# Designing a minibinder against a carboxymuconolactone decarboxylase-like protein

Our target is a bacterial carboxymuconolactone decarboxylase-like domain-containing protein.

Target sequence: MADAEARQRGQAVVKQLFGQERDMSNPTAWDEITVDHLFGTIWSRPGLAIRDRSLIVVAALTALGKEPQLKRHLQGALNQGISRDEIIEIMIHLGHYAGWPAAVNGQRVARELFDELDGK

Starting binder: SERERKRRRLIDALVEVARSVGFDEREARRALERASDKALYYLAFSYLLGNDDDEVRAAFDDFLEASR

In silico complex, binder last:
Amino acid sequence: MADAEARQRGQAVVKQLFGQERDMSNPTAWDEITVDHLFGTIWSRPGLAIRDRSLIVVAALTALGKEPQLKRHLQGALNQGISRDEIIEIMIHLGHYAGWPAAVNGQRVARELFDELDGK
Amino acid sequence: SERERKRRRLIDALVEVARSVGFDEREARRALERASDKALYYLAFSYLLGNDDDEVRAAFDDFLEASR
């Protein structure tokens, strides 16, 4: 958190995932750890590509049932070039590891996002 | 330092979360002030994950038990 470059790295990741930087003109403590630590330090580590990290996050959030966060990260996955068909395949796969109800709910969240993107 | 300032702000935020789910504010603050940055981040991200009050309370119980 004392690394001034962490803010810059974090905002770059946020922009890549979500299309724009987070407003940090008057940040809360939550904003600071999210941008500087989560995105600027953890997501910015070289050991996994951002696309792979997106897949992991989608899987974890589906298994844990964290639907608002899942919807946000499904958009992030699409922005990394993961296709809608691949997202549905991920949910099918997760049904055999995270449980059927979690996977069904994840697929519903994905289809809700797809409908919104299609203007429905 | 900037790190110490950010850490203090995070502790203040976590104390408020602890109070909101029923923990004694002074006891929570003492434990949080002794914790490593790593422990604070794990606790903070347990909250930011969107957990309900019962889940947040459980995370604080585990944190306080580990700090003893």
């Amino acid at each position: 958190m004392a690394d001034a470059e962490a803010r810059q790295r974090g905002q770059a990741v946020v922009k890549q995932l979500f299309g724009q930087e987070r407003d940090m003109s008057n940040p809360t403590a939550w904003d600071e750890i999210t941008v500087d630590h989560l995105f600027g330090t953890i997501w910015s580590r070289p050991g996994l590509a951002i696309r792979d990290r997106s897949l992991i996050v989608v899987a974890a959030l589906t298994a844990l049932g964290k639907e608002p966060q899942l919807k946000r990260h499904l958009q992030g996955a699409l922005n990394q070039g993961i296709s809608r068909d691949e997202i549905i395949e991920i949910m099918i796969h997760l049904g055999h590891y995270a449980g059927w109800p979690a996977a069904v709910n994840g697929q519903r969240v994905a289809r809700e996002l797809f409908d919104e993107l299609d203007g429905k | 330092s900037e790190r110490e300032r950010k850490r203090r702000r995070l502790i203040d935020a976590l104390v408020e979360v602890a109070r909101s789910v029923g923990f004694d504010e002074r006891e929570a603050r003492r434990a949080l002030e002794r914790a490593s940055d790593k422990a604070l981040y794990y606790l903070a991200f347990s909250y930011l994950l969107g957990n309900d009050d019962d889940e947040v309370r459980a995370a604080f119980d585990d944190f306080l038990e580990a700090s003893r």

Every structure and outcome we discuss comes from computation, and none from measurement.

## Step 1: p.Arg9Lys + p.Leu49Pro + p.Asn51Glu

Predicted affinity falls sharply relative to the parent, our best design so far, and the variant has no reliable docking position. In the parent, binder Arg9 forms a salt bridge with target Glu32 and hydrogen-bonds to the backbone of target Pro27. Binder Leu49 and Asn51 both meet target Lys66. Lysine may not reproduce arginine's bonds, and proline may distort helix 3.

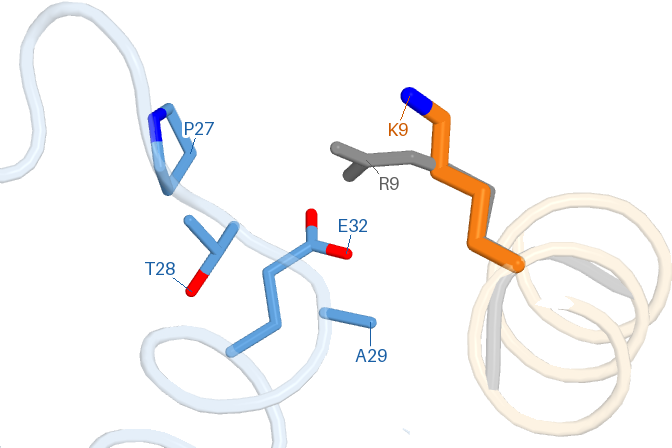
Here is p.Arg9Lys on the parent's pose near target Pro27 and Glu32, with the old side chain gray, the new one orange and the target blue. Each close-up shows one of several predicted models, with close polar atoms joined by dashes; the text counts only contacts that most of the models share.

## Step 2: p.Ala13Tyr + p.Tyr41Asp + p.Tyr47Glu

These mutations should make binding much weaker, and no convincing complex emerges. The parent's Ala13 and Tyr47 rest against target Trp30, while its Tyr41 covers target Ile33 and His37. Trading two rings for acids probably strips away nonpolar contact, and tyrosine may overfill position 13.

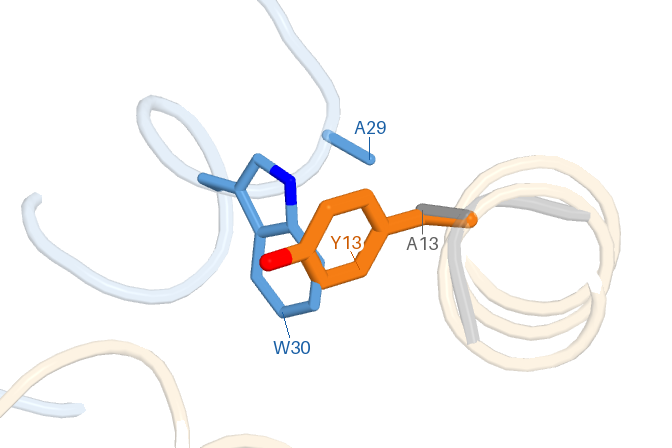
We see p.Ala13Tyr, overlaid on the parent's pose, beside target Ala29 and Trp30.

## Step 3: p.Arg9Leu + p.Leu10Trp

With this pair applied, binding is presumably greatly reduced, and the binder's placement becomes uncertain. Leucine cannot make the polar bonds of binder Arg9. Binder Leu10 sits against target Ile33, where tryptophan may be too bulky. Either could be responsible.

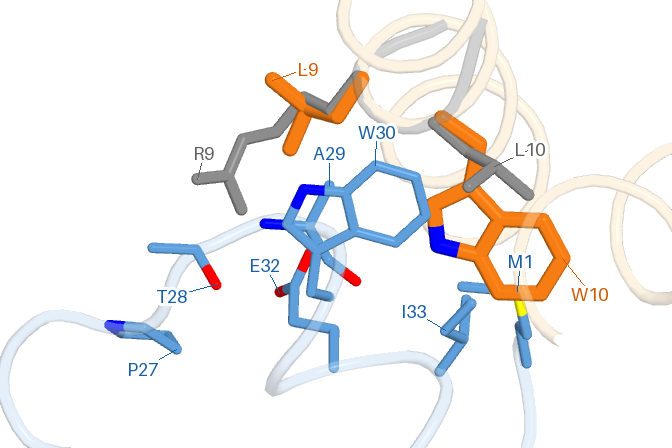
The overlay places p.Arg9Leu + p.Leu10Trp near target Pro27, Trp30, Glu32 and Ile33.

## Step 4: p.Leu49Glu + p.Glu55Asp

If the binder acquires these, we expect a far less stable complex, and the model cannot settle on a pose. The parent holds target Lys66 with nonpolar contact from Leu49 and a salt bridge from Glu55. Another acid near a lysine sounds attractive, but it may sacrifice that packing, while the shorter aspartate may fall out of reach.

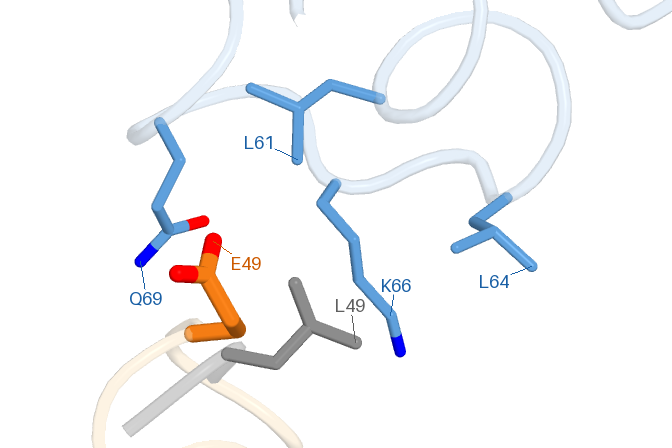
This view shows p.Leu49Glu with target Leu61, Lys66 and Gln69.

## Step 5: p.Val17Ile + p.Phe45Ala

Computed affinity drops steeply, leaving no trustworthy pose. Binder Val17 touches target Trp30, and binder Phe45 lies against target Ile33 and Leu38. Removing the ring plausibly leaves a hydrophobic gap, although isoleucine could also crowd the tryptophan.

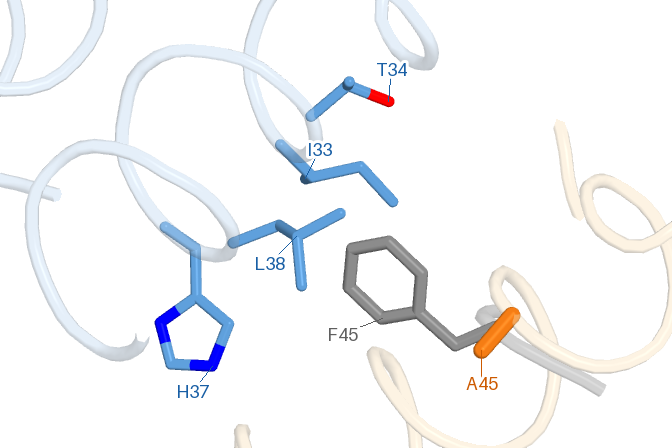
On the parent's pose, p.Phe45Ala appears beside target Ile33, Thr34 and Leu38.

## Step 6: p.Glu2Lys + p.Ala13Ser + p.Glu55Ala

Adding these should loosen binding considerably, and the docking is again unresolved. Binder Glu2 has no lasting target contact, so suspicion falls on the other two. Serine brings a polar hydroxyl to target Trp30, and alanine removes the charge that pairs with target Lys66.

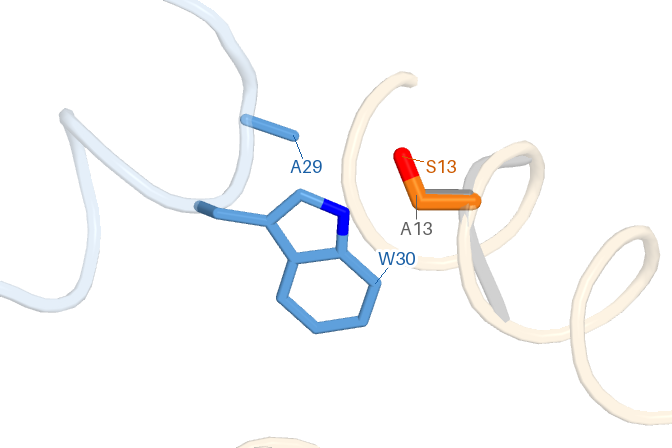
Here p.Ala13Ser is superposed on the parent's pose by target Ala29 and Trp30.

## Step 7: p.Glu2Val + p.Lys6Leu + p.Tyr41Val

Binding is presumably much poorer, with no dependable arrangement of the two chains. Binder Lys6 pairs with target Asp36, despite lying near the like charge of target Arg7. Leucine removes attraction and repulsion together. Meanwhile, valine likely covers less of target Ile33 and His37 than binder Tyr41 does.

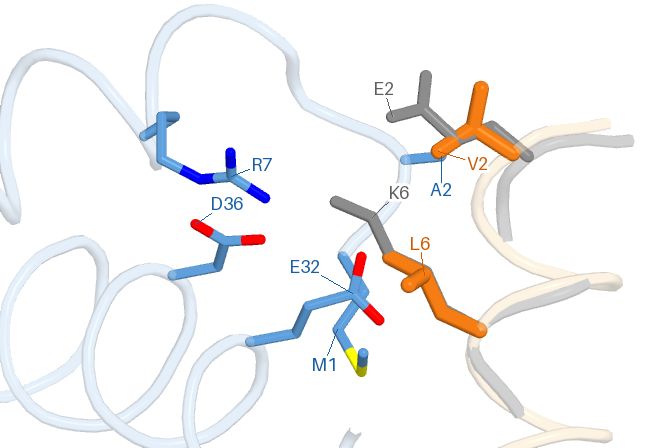
The overlay shows p.Lys6Leu + p.Glu2Val near target Arg7, Glu32 and Asp36.

## Step 8: p.Arg3Ile + p.Arg5Lys + p.Tyr41Lys

The complex is predicted to be far less stable, and its geometry is uncertain. Binder Arg3 makes no regular contact, while binder Arg5 pairs with target Glu32, a bridge lysine might keep. Aspartate, valine and lysine at binder position 41 have now all accompanied large losses. That suggests the ring matters, though it never changes alone.

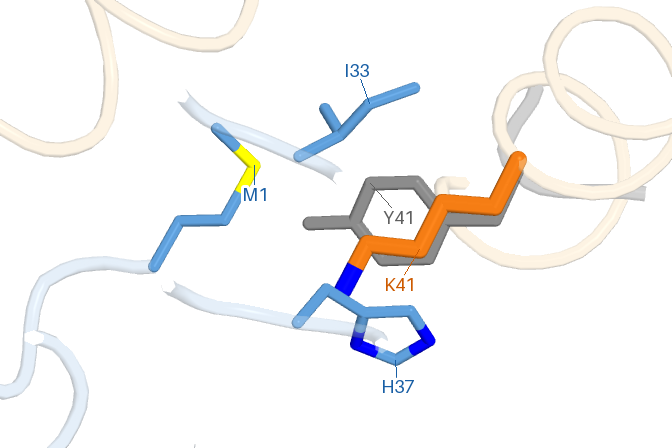
We see p.Tyr41Lys on the parent's pose with target Met1, Ile33 and His37.

## Step 9: p.Asn51Asp + p.Val56Thr

Predicted affinity increases, and this variant becomes the parent. In the binder's loop, Asn51's hydrogen bond to target Lys66 becomes a salt bridge from Asp51. Aspartate adds a complementary charge at nearly the same size, a plausible source of the gain. Binder position 56 stays clear of the target, but we cannot exclude its contribution. Binder Arg3, Arg7 and Leu10 also pick up contact with target Met1.

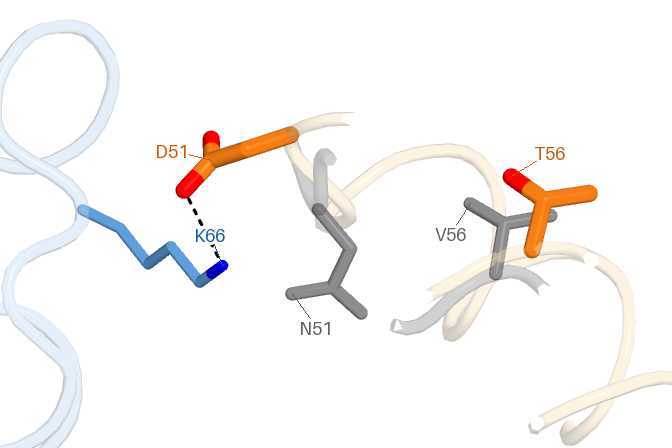
This close-up shows p.Asn51Asp + p.Val56Thr and target Lys66.

## Step 10: p.Arg3Glu + p.Arg19Glu + p.Gly50Ala

Adding these should make binding tighter, so we carry all three forward. Binder Arg3 lies against target Met1, whereas Glu3 only grazes the target's first three residues. Binder position 19 remains out of contact, and position 50 loses a faint touch with target Lys66. These contacts don't explain the gain; the binder's charge balance or conformation might.

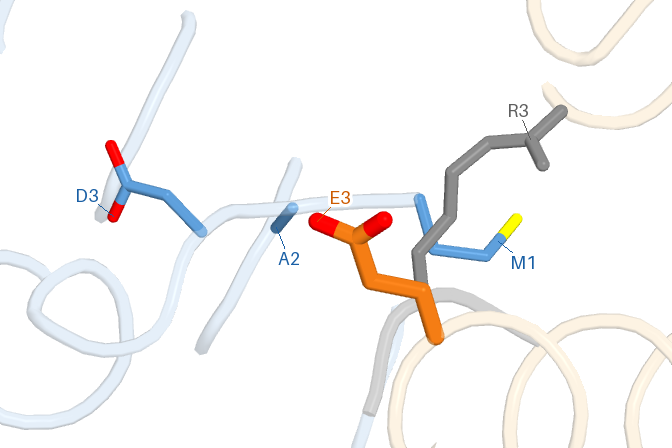
Here is p.Arg3Glu beside target Met1, Ala2 and Asp3.

## Step 11: p.Glu3Arg + p.Leu48Lys

With these applied, binding is presumably far weaker, and no clear pose survives. Arginine at binder position 3 is compatible with docking in earlier parents, so we look to position 48. There leucine packs against target Trp30, and partly burying a lysine's charge would probably be costly.

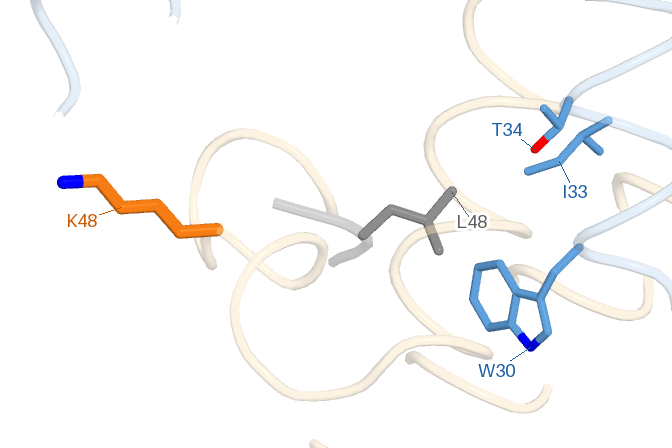
Laid onto the parent's pose, p.Leu48Lys appears with target Trp30, Ile33 and Thr34.

## Step 12: p.Glu3Tyr + p.Ala13Met + p.Leu48Phe

We expect a much less stable complex, and the model offers no firm placement. Binder Glu3 only brushes the target, but binder Ala13 and Leu48 both meet target Trp30. Their replacements are nonpolar yet larger, so shape may count here as much as hydrophobicity.

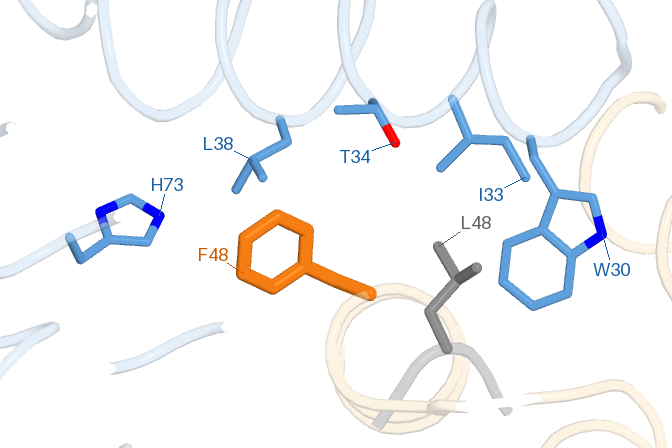
This view shows p.Leu48Phe with target Trp30, Ile33, Leu38 and His73.

## Step 13: p.Arg5Lys + p.Lys6Val

Modelled affinity decreases greatly, without a credible pose. Lysine keeps the charge that binder Arg5 offers target Glu32, though with different geometry. Valine removes binder Lys6's bridge to target Asp36, may lose its contact with target Met1, and suits a helix less well.

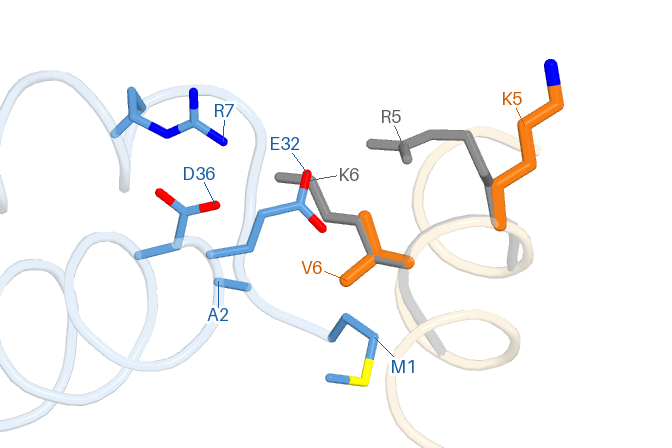
The overlay places p.Lys6Val + p.Arg5Lys near target Met1, Glu32 and Asp36.

## Step 14: p.Leu10Ile + p.Ala13Lys

This pair should weaken binding substantially. This time we can inspect the complex. Binder Ile10 keeps leucine's contact with target Ile33 and adds Ala29 and Trp30, while binder Lys13 still meets target Trp30. Elsewhere, binder Arg5 loses its salt bridge and Arg9 its backbone hydrogen bond. The contacts alone don't settle the cause, but every replacement of binder Ala13 is larger and accompanies a loss, hinting at limited room.

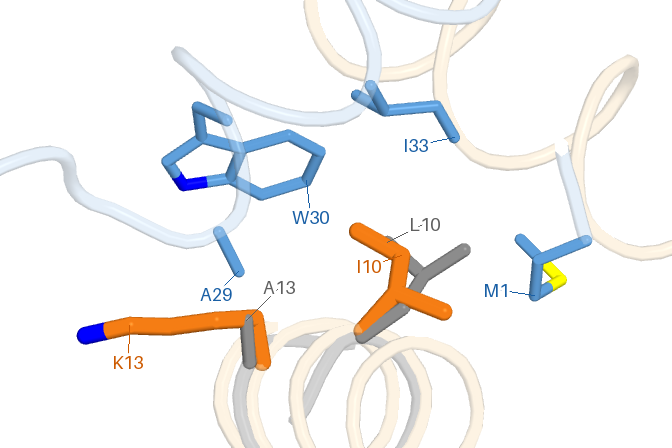
We see p.Leu10Ile + p.Ala13Lys with target Ala29, Trp30 and Ile33.

## Step 15: p.Arg9Lys + p.Leu48Thr

Binding is presumably sharply reduced, and the docking is unreliable. Lysine may struggle to reach both target Pro27 and Glu32 as binder Arg9 does. Threonine, smaller and more polar than binder Leu48, probably covers target Trp30 poorly.

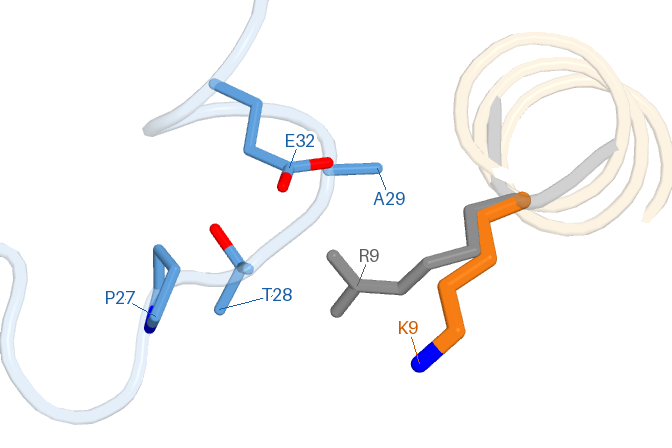
Here p.Arg9Lys sits on the parent's pose near target Pro27 and Glu32.

## Step 16: p.Arg9His + p.Leu48Phe

With this pair, the predicted complex is far less stable and has no well-defined pose. Histidine is shorter than arginine and mostly neutral, so it is an unlikely salt-bridge partner for target Glu32. Phenylalanine again may fit poorly where leucine meets target Trp30.

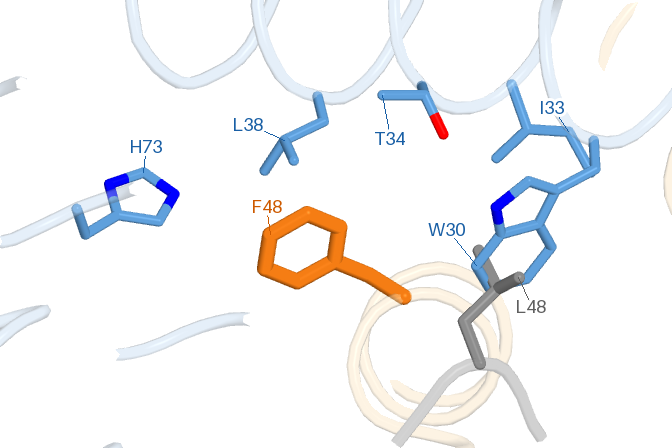
This close-up shows p.Leu48Phe among target Trp30, Ile33, Thr34 and Leu38.

## Step 17: p.Leu14Ala + p.Leu49Ala

Computed affinity falls a long way, and the binder's position is in doubt. Binder Leu14 contacts target Trp30. Binder Leu49 lies against target Lys66 and Gln69, with a backbone hydrogen bond to that lysine. Alanine could keep a backbone bond, so lost side-chain packing seems the likelier explanation.

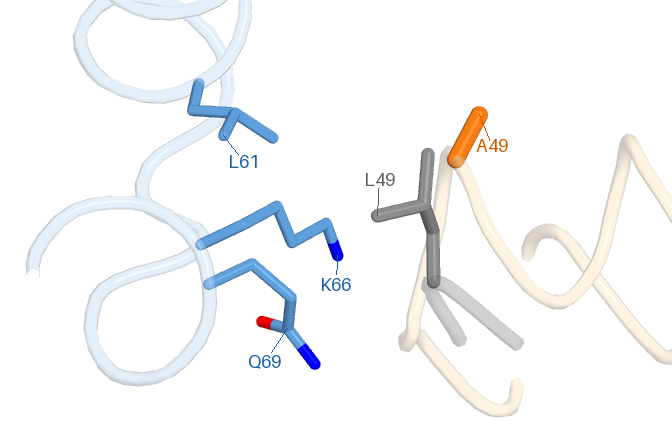
We see p.Leu49Ala beside target Leu61, Lys66 and Gln69.

## Step 18: p.Lys38Asp + p.Ala44Gly

These mutations should tighten binding, and both pass into the new parent. Binder position 38 has no persistent target contact, and position 44 only skims target Trp30 and Ile33, before and after. But binder Leu48 regains contact with target Ile33, perhaps because removing a methyl group lets helix 3 settle closer. The Arg5 salt bridge and Arg9 backbone bond disappear, as in step 14, so neither seems essential.

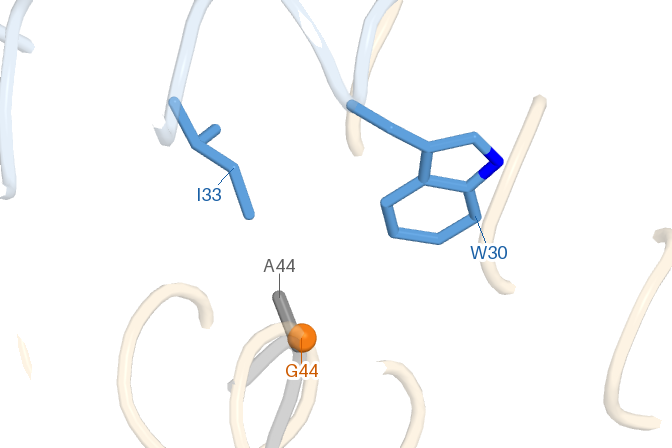
Here is p.Ala44Gly facing target Trp30 and Ile33.

## Step 19: p.Glu3Ile + p.Glu55Asp

With these applied, binding is presumably greatly reduced. Binder Ile3 packs against target Met1, which glutamate only grazes, and binder Arg9 recovers its hydrogen bond to target Pro27. However, the salt bridge from binder position 55 to target Lys66 dwindles to a faint contact. Aspartate is probably too short, which also fits step 4.

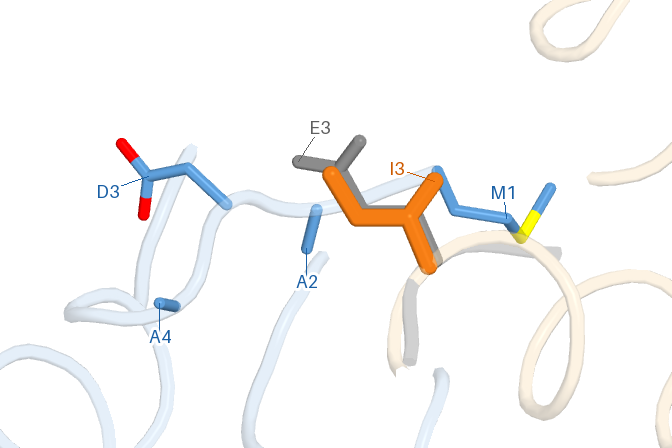
This view shows p.Glu3Ile with target Met1, Ala2, Asp3 and Ala4.

## What the predictions favor

The best design comes from step 18, with a confidently modelled interface and much stronger predicted binding than the start. It carries p.Arg3Glu + p.Arg19Glu + p.Lys38Asp + p.Ala44Gly + p.Gly50Ala + p.Asn51Asp + p.Val56Thr.

Final binder: SEEERKRRRLIDALVEVAESVGFDEREARRALERASDDALYYLGFSYLLADDDDETRAAFDDFLEASR

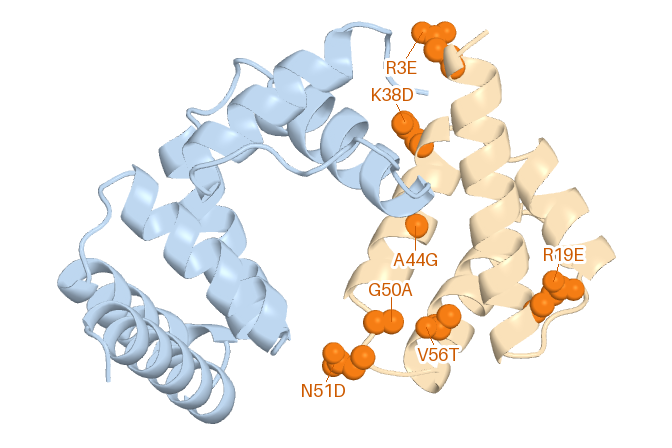
The whole final complex shows the target in pale blue, the binder in pale orange and the changed side chains as orange spheres.

So what does this target want? Because mutations always arrive in groups, each preference is an inference. The predictions favor a closely fitted nonpolar surface around target Trp30 and Ile33. The binder supplies leucines at 10, 14 and 48, a small alanine at 13, valine at 17, and aromatic rings at 41, 45 and 47.

Around that core, they favor complementary charges: binder Lys6 for target Asp36, binder Arg9 for target Glu32, and binder Asp51 with the longer Glu55 for target Lys66. Binder Leu49 adds packing against target Gln69, while binder Asp37 and Tyr41 hydrogen-bond to the backbone at the target's N-terminus.

The changes to avoid are putting charge or extra bulk against target Trp30, trimming the binder's contacting rings and leucines, and removing or shortening the side chains that form these salt bridges.